# Nanobody variants against a methyltransferase DNA-binding domain protein

The target is a methylated-DNA-[protein]-cysteine S-methyltransferase DNA binding domain-containing protein from Gammaproteobacteria.

Target sequence: MDLSSLKPQAILTTVNSIPEGRLSSYGKIAAAAGLPQNARLVGQVLKHLPKDSQIPWHRVLNAQGNISFPKDSPSYQRQQAALMNEGHPKTLSKSHFLQNIWPS

Starting nanobody, numbered sequentially along the chain: EVQLVESGGGVVQPGGSLRLSCAASGFALFLFNMYWYRQAAGIERELIASISTNGTTYYVDSVKGRFTISRDNSENTMYLQMNSLRAEDTGLYYCARPKGGGFFTRNVPPSAMGYWGQGTLVTVSS

Predicted starting complex, target first:
Amino acid sequence: MDLSSLKPQAILTTVNSIPEGRLSSYGKIAAAAGLPQNARLVGQVLKHLPKDSQIPWHRVLNAQGNISFPKDSPSYQRQQAALMNEGHPKTLSKSHFLQNIWPS
Amino acid sequence: EVQLVESGGGVVQPGGSLRLSCAASGFALFLFNMYWYRQAAGIERELIASISTNGTTYYVDSVKGRFTISRDNSENTMYLQMNSLRAEDTGLYYCARPKGGGFFTRNVPPSAMGYWGQGTLVTVSS
Repeated sequence: MDLSSLKPQAILTTVNSIPEGRLSSYGKIAAAAGLPQNARLVGQVLKHLPKDSQIPWHRVLNAQGNISFPKDSPSYQRQQAALMNEGHPKTLSKSHFLQNIWPS
Repeated sequence: EVQLVESGGGVVQPGGSLRLSCAASGFALFLFNMYWYRQAAGIERELIASISTNGTTYYVDSVKGRFTISRDNSENTMYLQMNSLRAEDTGLYYCARPKGGGFFTRNVPPSAMGYWGQGTLVTVSS
């Protein structure tokens, strides 16, 4: 995947705009990027990021407000740790997600 | 293979200007926070400027107002415009990319960097 192409760029620019301490979802990012119906493409773009990228991919959750990786995976643990470092609880509730969703 | 190549250093009189370039290859520059460090003789590398993935910039007090960091994502190149140069600005200038997923733009030690260029020498003398 070419991350510098038009659609990935729109998605990454949108993800970059999520404020620290806020959260979003694949669908919300797709809509804000001008690509409604493309929530799957958001996930694909974020999967192709280098592991050490400073794009704040950790702020993007599924529609239920949960981390999409398997709970026992290294990727789950890495995302959970990054969210906790920004002040989020270890266990994310739907109400917490809705209170902190961006865009609001 | 990740590479960073600095250029644009040279000899300049006090009050002069130089523009440094950092050409990146093997990765897309806009996916990373990027950093300029400088090293005077006998001193450890010191952070002087940074630019985050969203374009937010930071400068240490000694260069603030005189230096401007920028990048051109289409050219995969970062720049440092240096104006009103002083003798104390003399040193090797390095661009750097982090080795980990930290999101800091200020007070970042050289040990947090995983990739460095070779450096470009800036000499400010009368």

All structures and effects on binding are computational predictions, not measurements.

## CDR1 and the base of CDR3

Design 1 combines F30Y and R97Y. In the starting binder, Phe30 of CDR1 rests against target Gln9 and Leu12, while Arg97 of CDR3 forms a salt bridge with target Asp52. This binder is predicted to be a far weaker hit than the start, which remains the running best. It has no reliable placement on the target. Losing the charge pair or adding a hydroxyl near target Leu12 could each be costly.

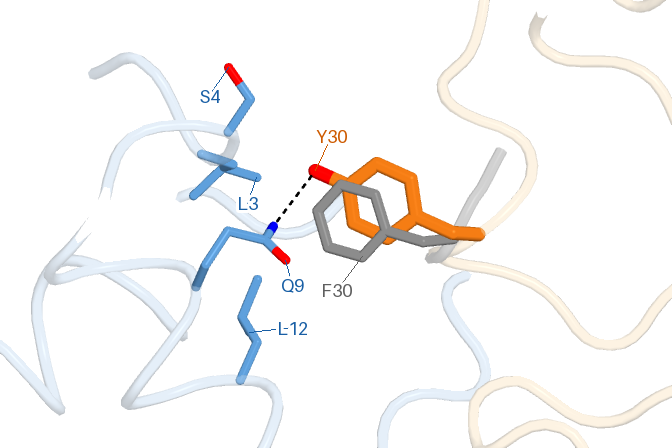
F30Y near target Gln9 and Leu12, with the old side chain in gray, the new one in orange and target residues in blue. Here and below, any dashes link polar atoms that lie close in one sampled model; a bond that most other predictions lack is treated as absent in the text.

Design 2 makes the CDR1 swaps F32N and N33Q. Binder Phe32 lies against target loop residues Pro50, Asp52 and Ser53, and binder Asn33 contacts target Gln54, hydrogen bonding to it through the binder backbone. The swaps are expected to leave the binder far less able to bind. The modelled complex is uncertain, but a small polar amide may be a poor substitute for a broad aromatic surface at position 32.

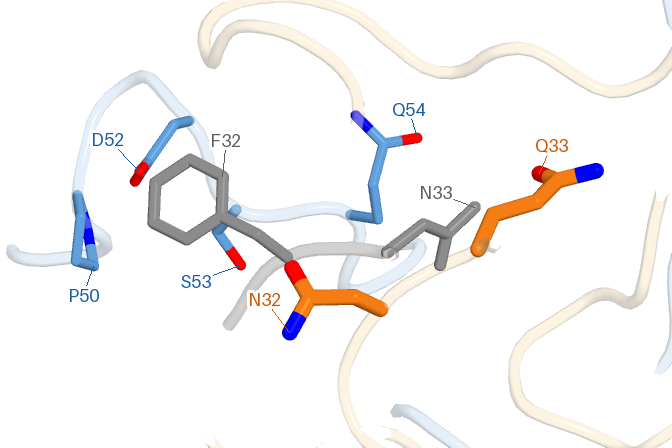
F32N and N33Q beside target Pro50, Asp52, Ser53 and Gln54.

Design 3 pairs F30V with P98G. Binder Phe30 meets the target helix at Gln9 and Leu12, whereas Pro98 in CDR3 only grazes target Asp52 and Gln54. Predicted binding is severely impaired, and no new contacts can be assigned. Valine may be too short to reach the helix, and glycine may loosen a loop that proline holds rigid.

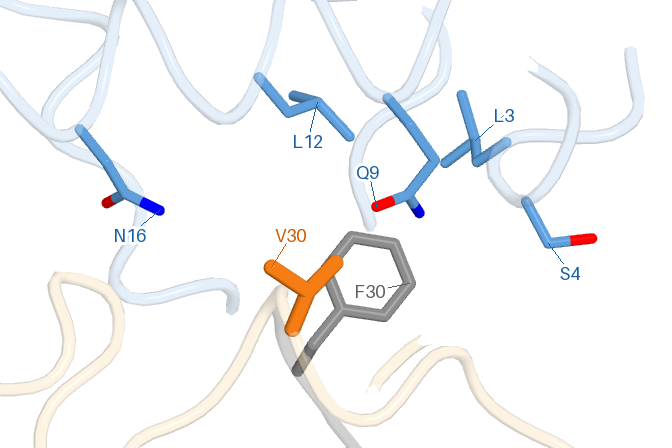
F30V with target Leu3, Ser4, Gln9, Leu12 and Asn16.

Design 4 carries L31K and F32H. Binder Leu31 sits against target Pro50 and Ile55, with its backbone hydrogen bonded to target Ser53 and Gln54; binder Phe32 covers target Pro50, Asp52 and Ser53. The variant is computed to be a much weaker hit than the running best, with no dependable pose. Both swaps put more polar groups near target Pro50, where burying them is plausibly unfavorable.

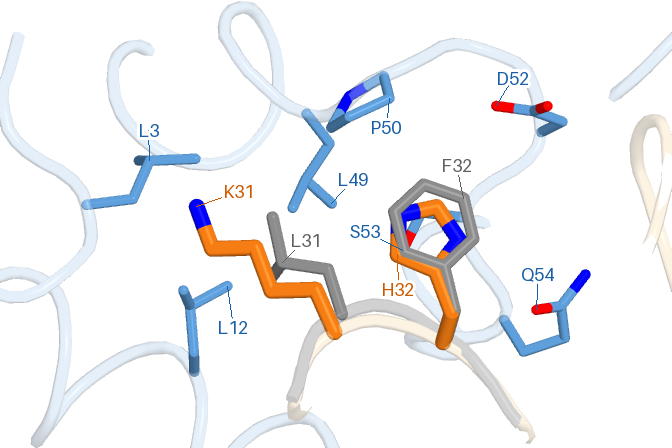
L31K and F32H, laid onto the earlier design's pose, near target Leu49, Pro50 and Asp52.

Design 5 introduces F30L and F32N, replacing the binder rings that touch target Gln9 and Leu12 on one side and target Pro50, Asp52 and Ser53 on the other. The swaps are predicted to leave the binder much less able to bind. Its position is unresolved. Leucine preserves hydrophobicity at position 30, but the loss of both rings probably removes too much contact surface.

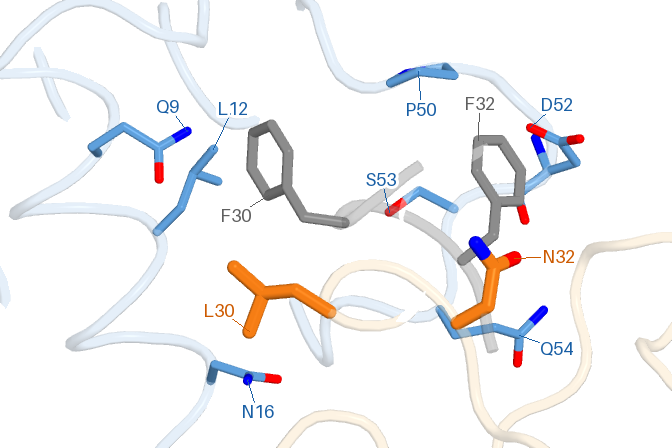
F30L and F32N with target Gln9, Leu12, Pro50 and Asp52.

Design 6 changes the same pair through F30I and F32Y, with binder Phe30 facing the target helix and binder Phe32 the target loop. Modelled binding is strongly impaired, and the new contacts are uncertain. Branched isoleucine may fit the helix poorly, although this comparison cannot separate its effect from that of the tyrosine.

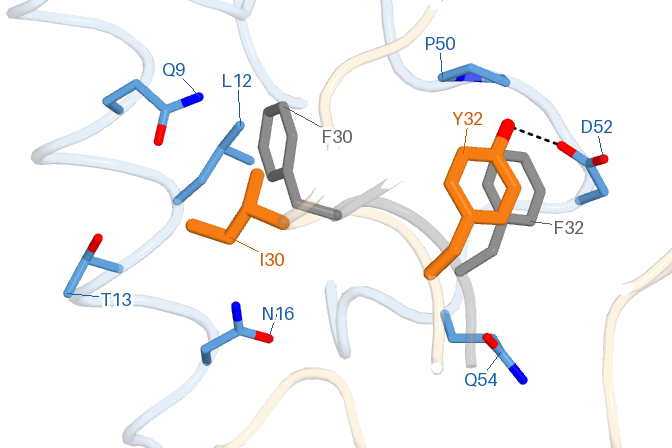
F30I and F32Y near target Gln9, Leu12, Pro50 and Asp52.

## Contacts around target Gln54 and His58

Design 7 makes the single swap F103W in CDR3, where Phe103 leans on target Gln54 and His58. This binder is predicted to be a hit comparable to the running best, and the swap is not kept. Trp103 retains those contacts, reaches target Ala82 and hydrogen bonds to the backbone of target Gln54. The site appears to have room for a larger ring, though the added contacts bring no clear benefit.

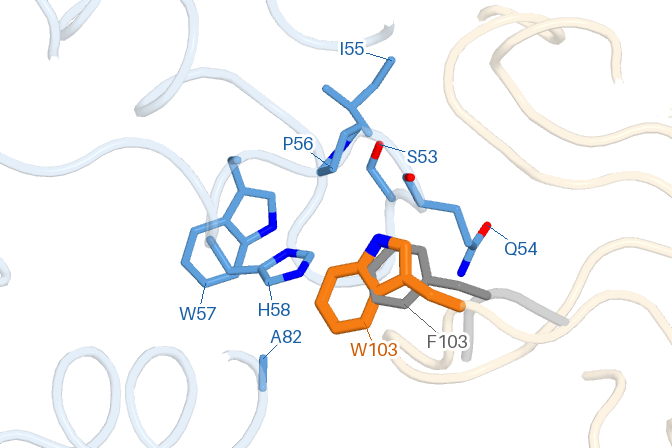
F103W among target Gln54, Trp57, His58 and Ala82.

Design 8 combines K99A and F103V. Binder Lys99 makes only glancing contact with target Asp52, while binder Phe103 lies on target Gln54 and His58. The variant is expected to be less able to bind, and its pose is unreliable. The cost could come from removing a positive charge near target Asp52, from shrinking residue 103, or from the two together.

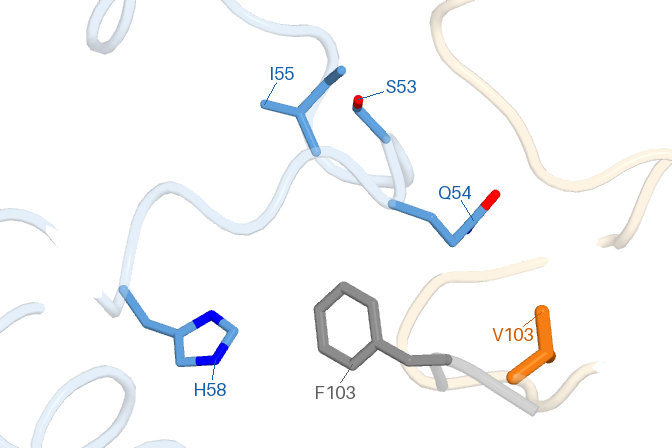
F103V beside target Ser53, Gln54, Ile55 and His58.

Design 9 alters all three CDRs with L31S, T53W and G100H. Binder Leu31 touches target Pro50 and Ile55. Binder Thr53 hydrogen bonds to target Asn16 and contacts target Gln54 and Ile55, and the backbone of binder Gly100 bonds to target Gln54. Computed binding is greatly impaired, with no trustworthy placement. Lost hydrophobic contact at position 31 and crowding at 53 or 100 are all possible causes.

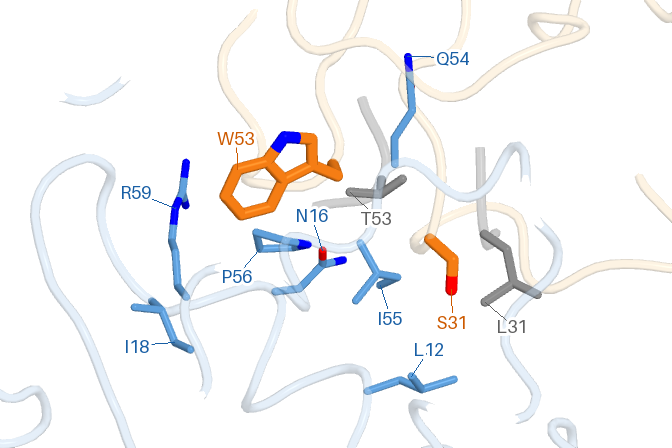
L31S and T53W with target Leu12, Asn16, Gln54 and Ile55.

Design 10 carries F103P alone, replacing the binder ring that meets target Gln54 and His58. It is predicted to be a far weaker hit than the running best. No bound arrangement emerges clearly. Besides removing the ring, proline restricts the backbone and lacks an amide hydrogen, so it may distort the stretch of CDR3 that hydrogen bonds to target Gln54.

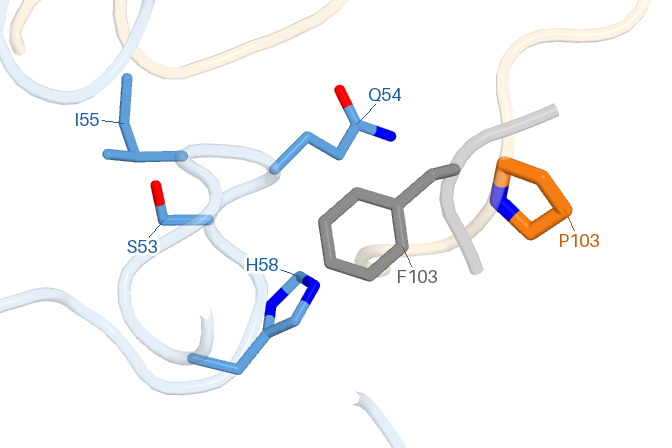
F103P near target Ser53, Gln54, Ile55 and His58.

## The target loop from Pro50 to Gln54

Design 11 pairs F32Y with G101S. Binder Phe32 rests on target Pro50, Asp52 and Ser53, and Gly101 in CDR3 just brushes target Asp52 and Gln54. The swaps are predicted to leave the binder far better able to bind, and this design becomes the running best.

Tyr32 keeps the ring's contacts and adds a hydrogen bond to target Asp52, against which binder Ser101 now also rests. Binder Phe30 and Leu31 gain contact with target Leu3, while Phe30 leaves target Leu12. A hydroxyl donor suits an aspartate and may explain the gain, though neither swap is isolated. The result also suggests that F30I contributes to the loss in design 6.

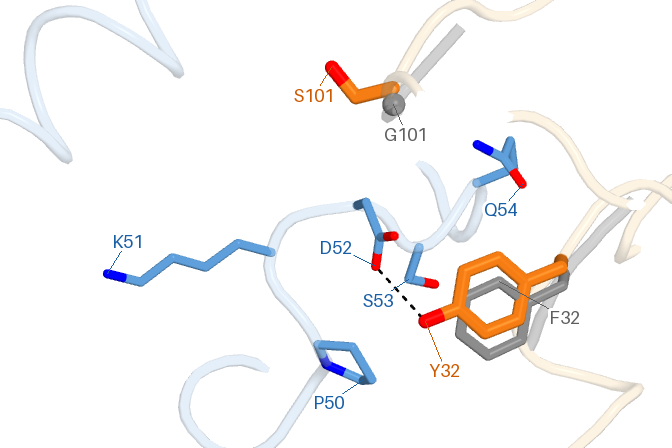
F32Y and G101S along the target loop from Pro50 to Gln54.

Design 12 applies Y32A to the new running best, in which Tyr32 covers target Pro50, Asp52 and Ser53 and hydrogen bonds to Asp52. Predicted binding is severely impaired, and the complex is poorly defined. A methyl group supplies neither the ring surface nor the hydroxyl, so this single swap points to binder residue 32 as an anchor.

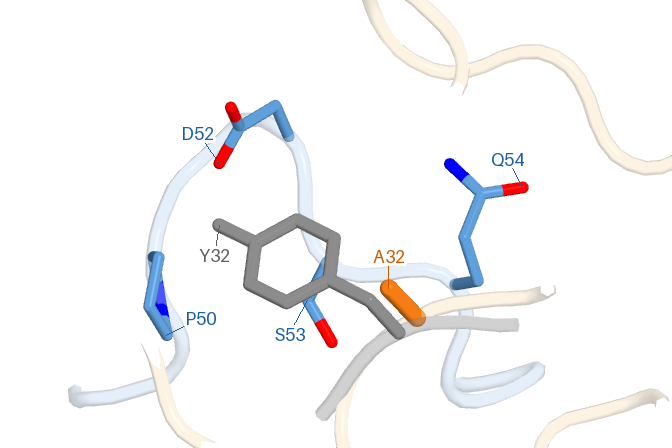
Y32A beside target Pro50, Asp52, Ser53 and Gln54.

Design 13 combines N33H, S101L and F103Y. Binder Asn33 engages target Gln54, binder Ser101 touches target Asp52, and binder Phe103 meets target Gln54 and His58. The variant is modelled as a much weaker hit than the running best, with no firm contacts to examine. Leucine may be an awkward neighbor for the aspartate, or histidine may crowd the glutamine.

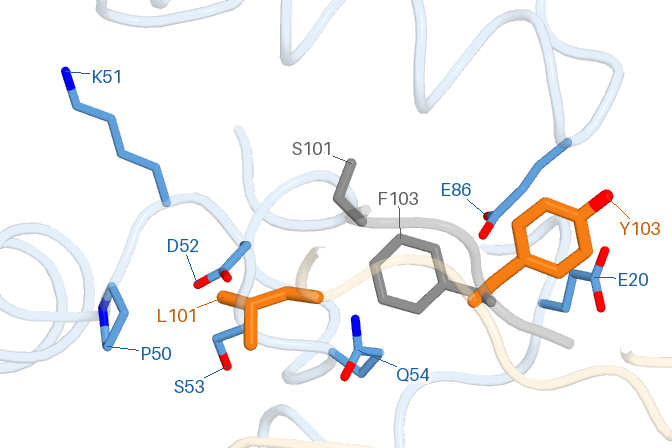
S101L and F103Y, laid onto the earlier design's pose, with target Glu20, Asp52, Gln54 and Glu86.

Design 14 makes the swaps Y32H, N33H and F103L. Binder Tyr32 hydrogen bonds to target Asp52, while binder Asn33 and Phe103 both contact target Gln54. The changes are expected to leave the binder far less able to bind. The pose is uncertain. A shorter histidine at position 32 may fail to reproduce the tyrosine's reach, and N33H, shared with design 13, is another candidate.

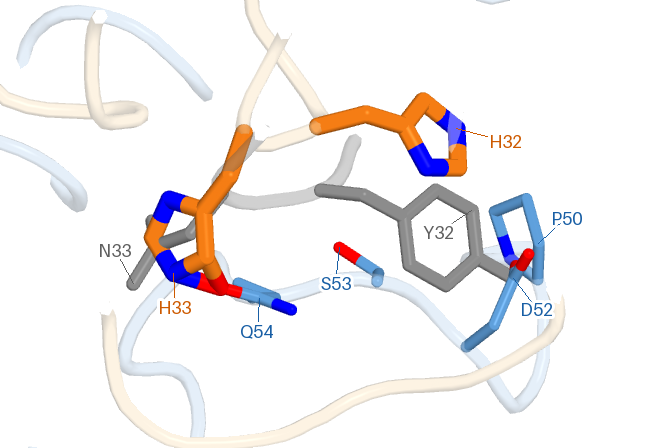
Y32H and N33H near target Pro50, Asp52, Ser53 and Gln54.

Design 15 carries S52A and F103V. Binder Ser52 in CDR2 has no consistent target contact, whereas binder Phe103 sits against target Gln54 and His58. Computed binding is roughly preserved, and the running best is unchanged. Val103 only skims target Gln54, and binder Phe30 regains target Leu12. The ring at 103 thus seems dispensable in this background; the loss in design 8 may reflect K99A or the absence of Tyr32 and Ser101.

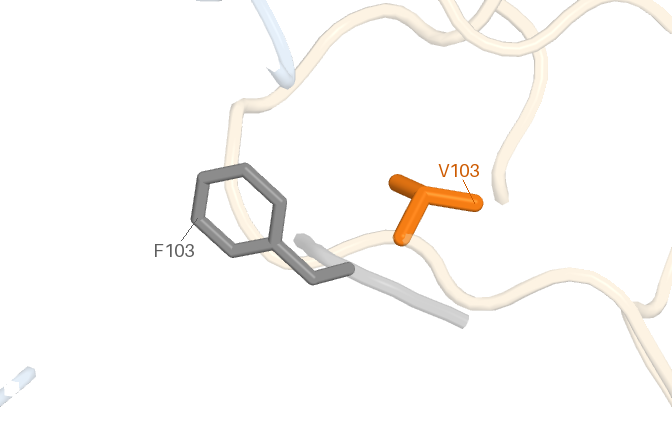
F103V, with the old binder laid onto the new pose and no target residue close enough to be drawn.

## The target's N-terminal segment and first helix

Design 16 pairs F30N with N54Q. In the running best, Phe30 contacts target Leu3, Ser4 and Gln9, and Asn54 in CDR2 lies against target Asn16. This binder is predicted to be a far weaker hit and cannot be placed with confidence. Every design that replaces Phe30 fares badly, which suggests that its ring matters, but each also carries a second swap.

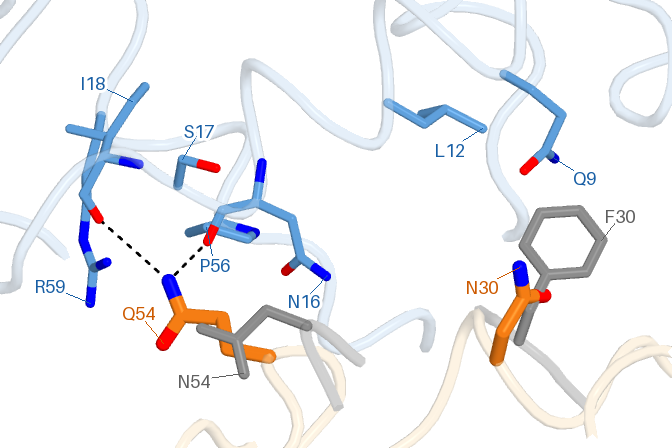
F30N and N54Q with target Gln9, Leu12 and Asn16.

Design 17 introduces A28K in CDR1, where the alanine makes no sustained contact with the target. The swap is expected to leave the binder better able to bind, and it joins the running best. Lys28 lightly touches target Ser4, which binder Phe30 no longer contacts. These small changes do not explain the gain.

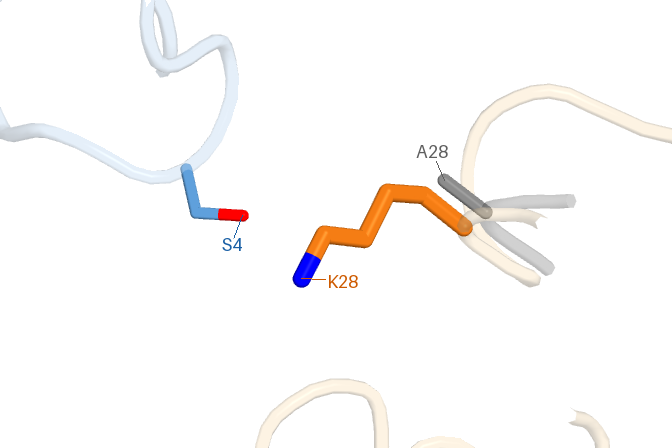
A28K beside target Ser4.

Design 18 combines L31Y, S52A and F104S. Binder Leu31 contacts target Leu3 and Pro50 and hydrogen bonds through its backbone to target Ser53 and Gln54. Binder Ser52 and Phe104 have no persistent partner on the target. Predicted binding is improved, and all three swaps are carried forward.

Tyr31 keeps the leucine's interactions and also reaches target Leu49. Binder Phe30 moves from target Leu3 and Gln9 to Leu12 and Ile55, the backbone of binder Gly102 regains a hydrogen bond to target Gln54, and binder Tyr32 loses target Pro50. The larger side chain at 31 plausibly covers the hydrophobic patch more fully, although the other swaps may contribute indirectly.

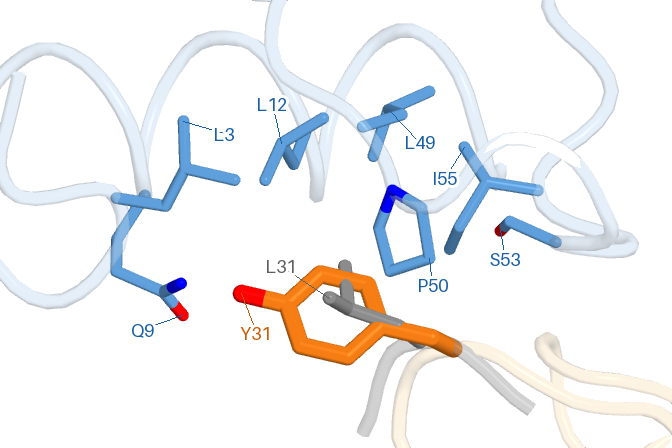
L31Y among target Leu3, Leu49, Pro50 and Ser53.

## The interface as a whole

Design 18 is the overall best and is predicted to bind far better than the start, with a confidently modelled interface. It carries A28K, L31Y, F32Y, S52A, G101S and F104S.

Final sequence: EVQLVESGGGVVQPGGSLRLSCAASGFKLFYYNMYWYRQAAGIERELIASIATNGTTYYVDSVKGRFTISRDNSENTMYLQMNSLRAEDTGLYYCARPKGSGFSTRNVPPSAMGYWGQGTLVTVSS

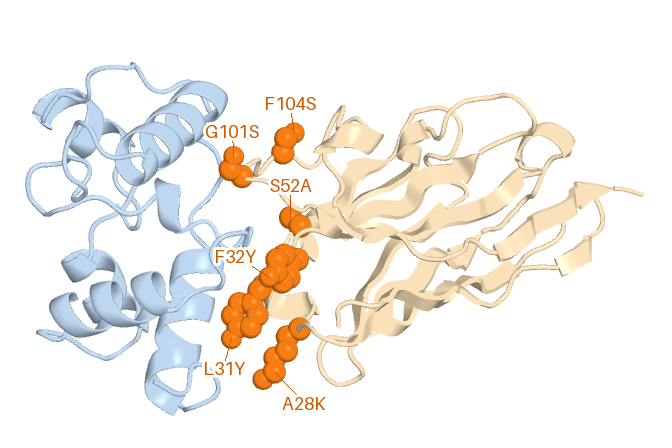
The whole final complex, with the target in pale blue, the binder in pale orange and side chains that differ from the start as orange spheres.

The predictions favor an aromatic run in CDR1: Phe30 against target Leu12 and Ile55, Tyr31 against target Leu3, Leu49 and Pro50, and Tyr32 offering both a ring and a hydroxyl to target Asp52. That aspartate also pairs with binder Arg97, and binder Arg106 forms a salt bridge with target Glu20. Target Gln54 is held by backbone hydrogen bonds from binder residues 31, 33 and 102, so loop shape probably matters there. In CDR2, the compact polar residues Thr53 and Asn54 hydrogen bond to target Asn16.

Lysine is favored at binder position 28, and a small serine fits at 101 in combination with Tyr32. Position 103 is more permissive, accepting tryptophan and, in one background, valine. The clearest swaps to avoid are alanine at 32 and proline at 103. Less directly, from combined swaps, the predictions also disfavor replacing binder Phe30, Asn33 or Arg97, placing lysine or serine at 31, and enlarging the side chains at 53 and 54.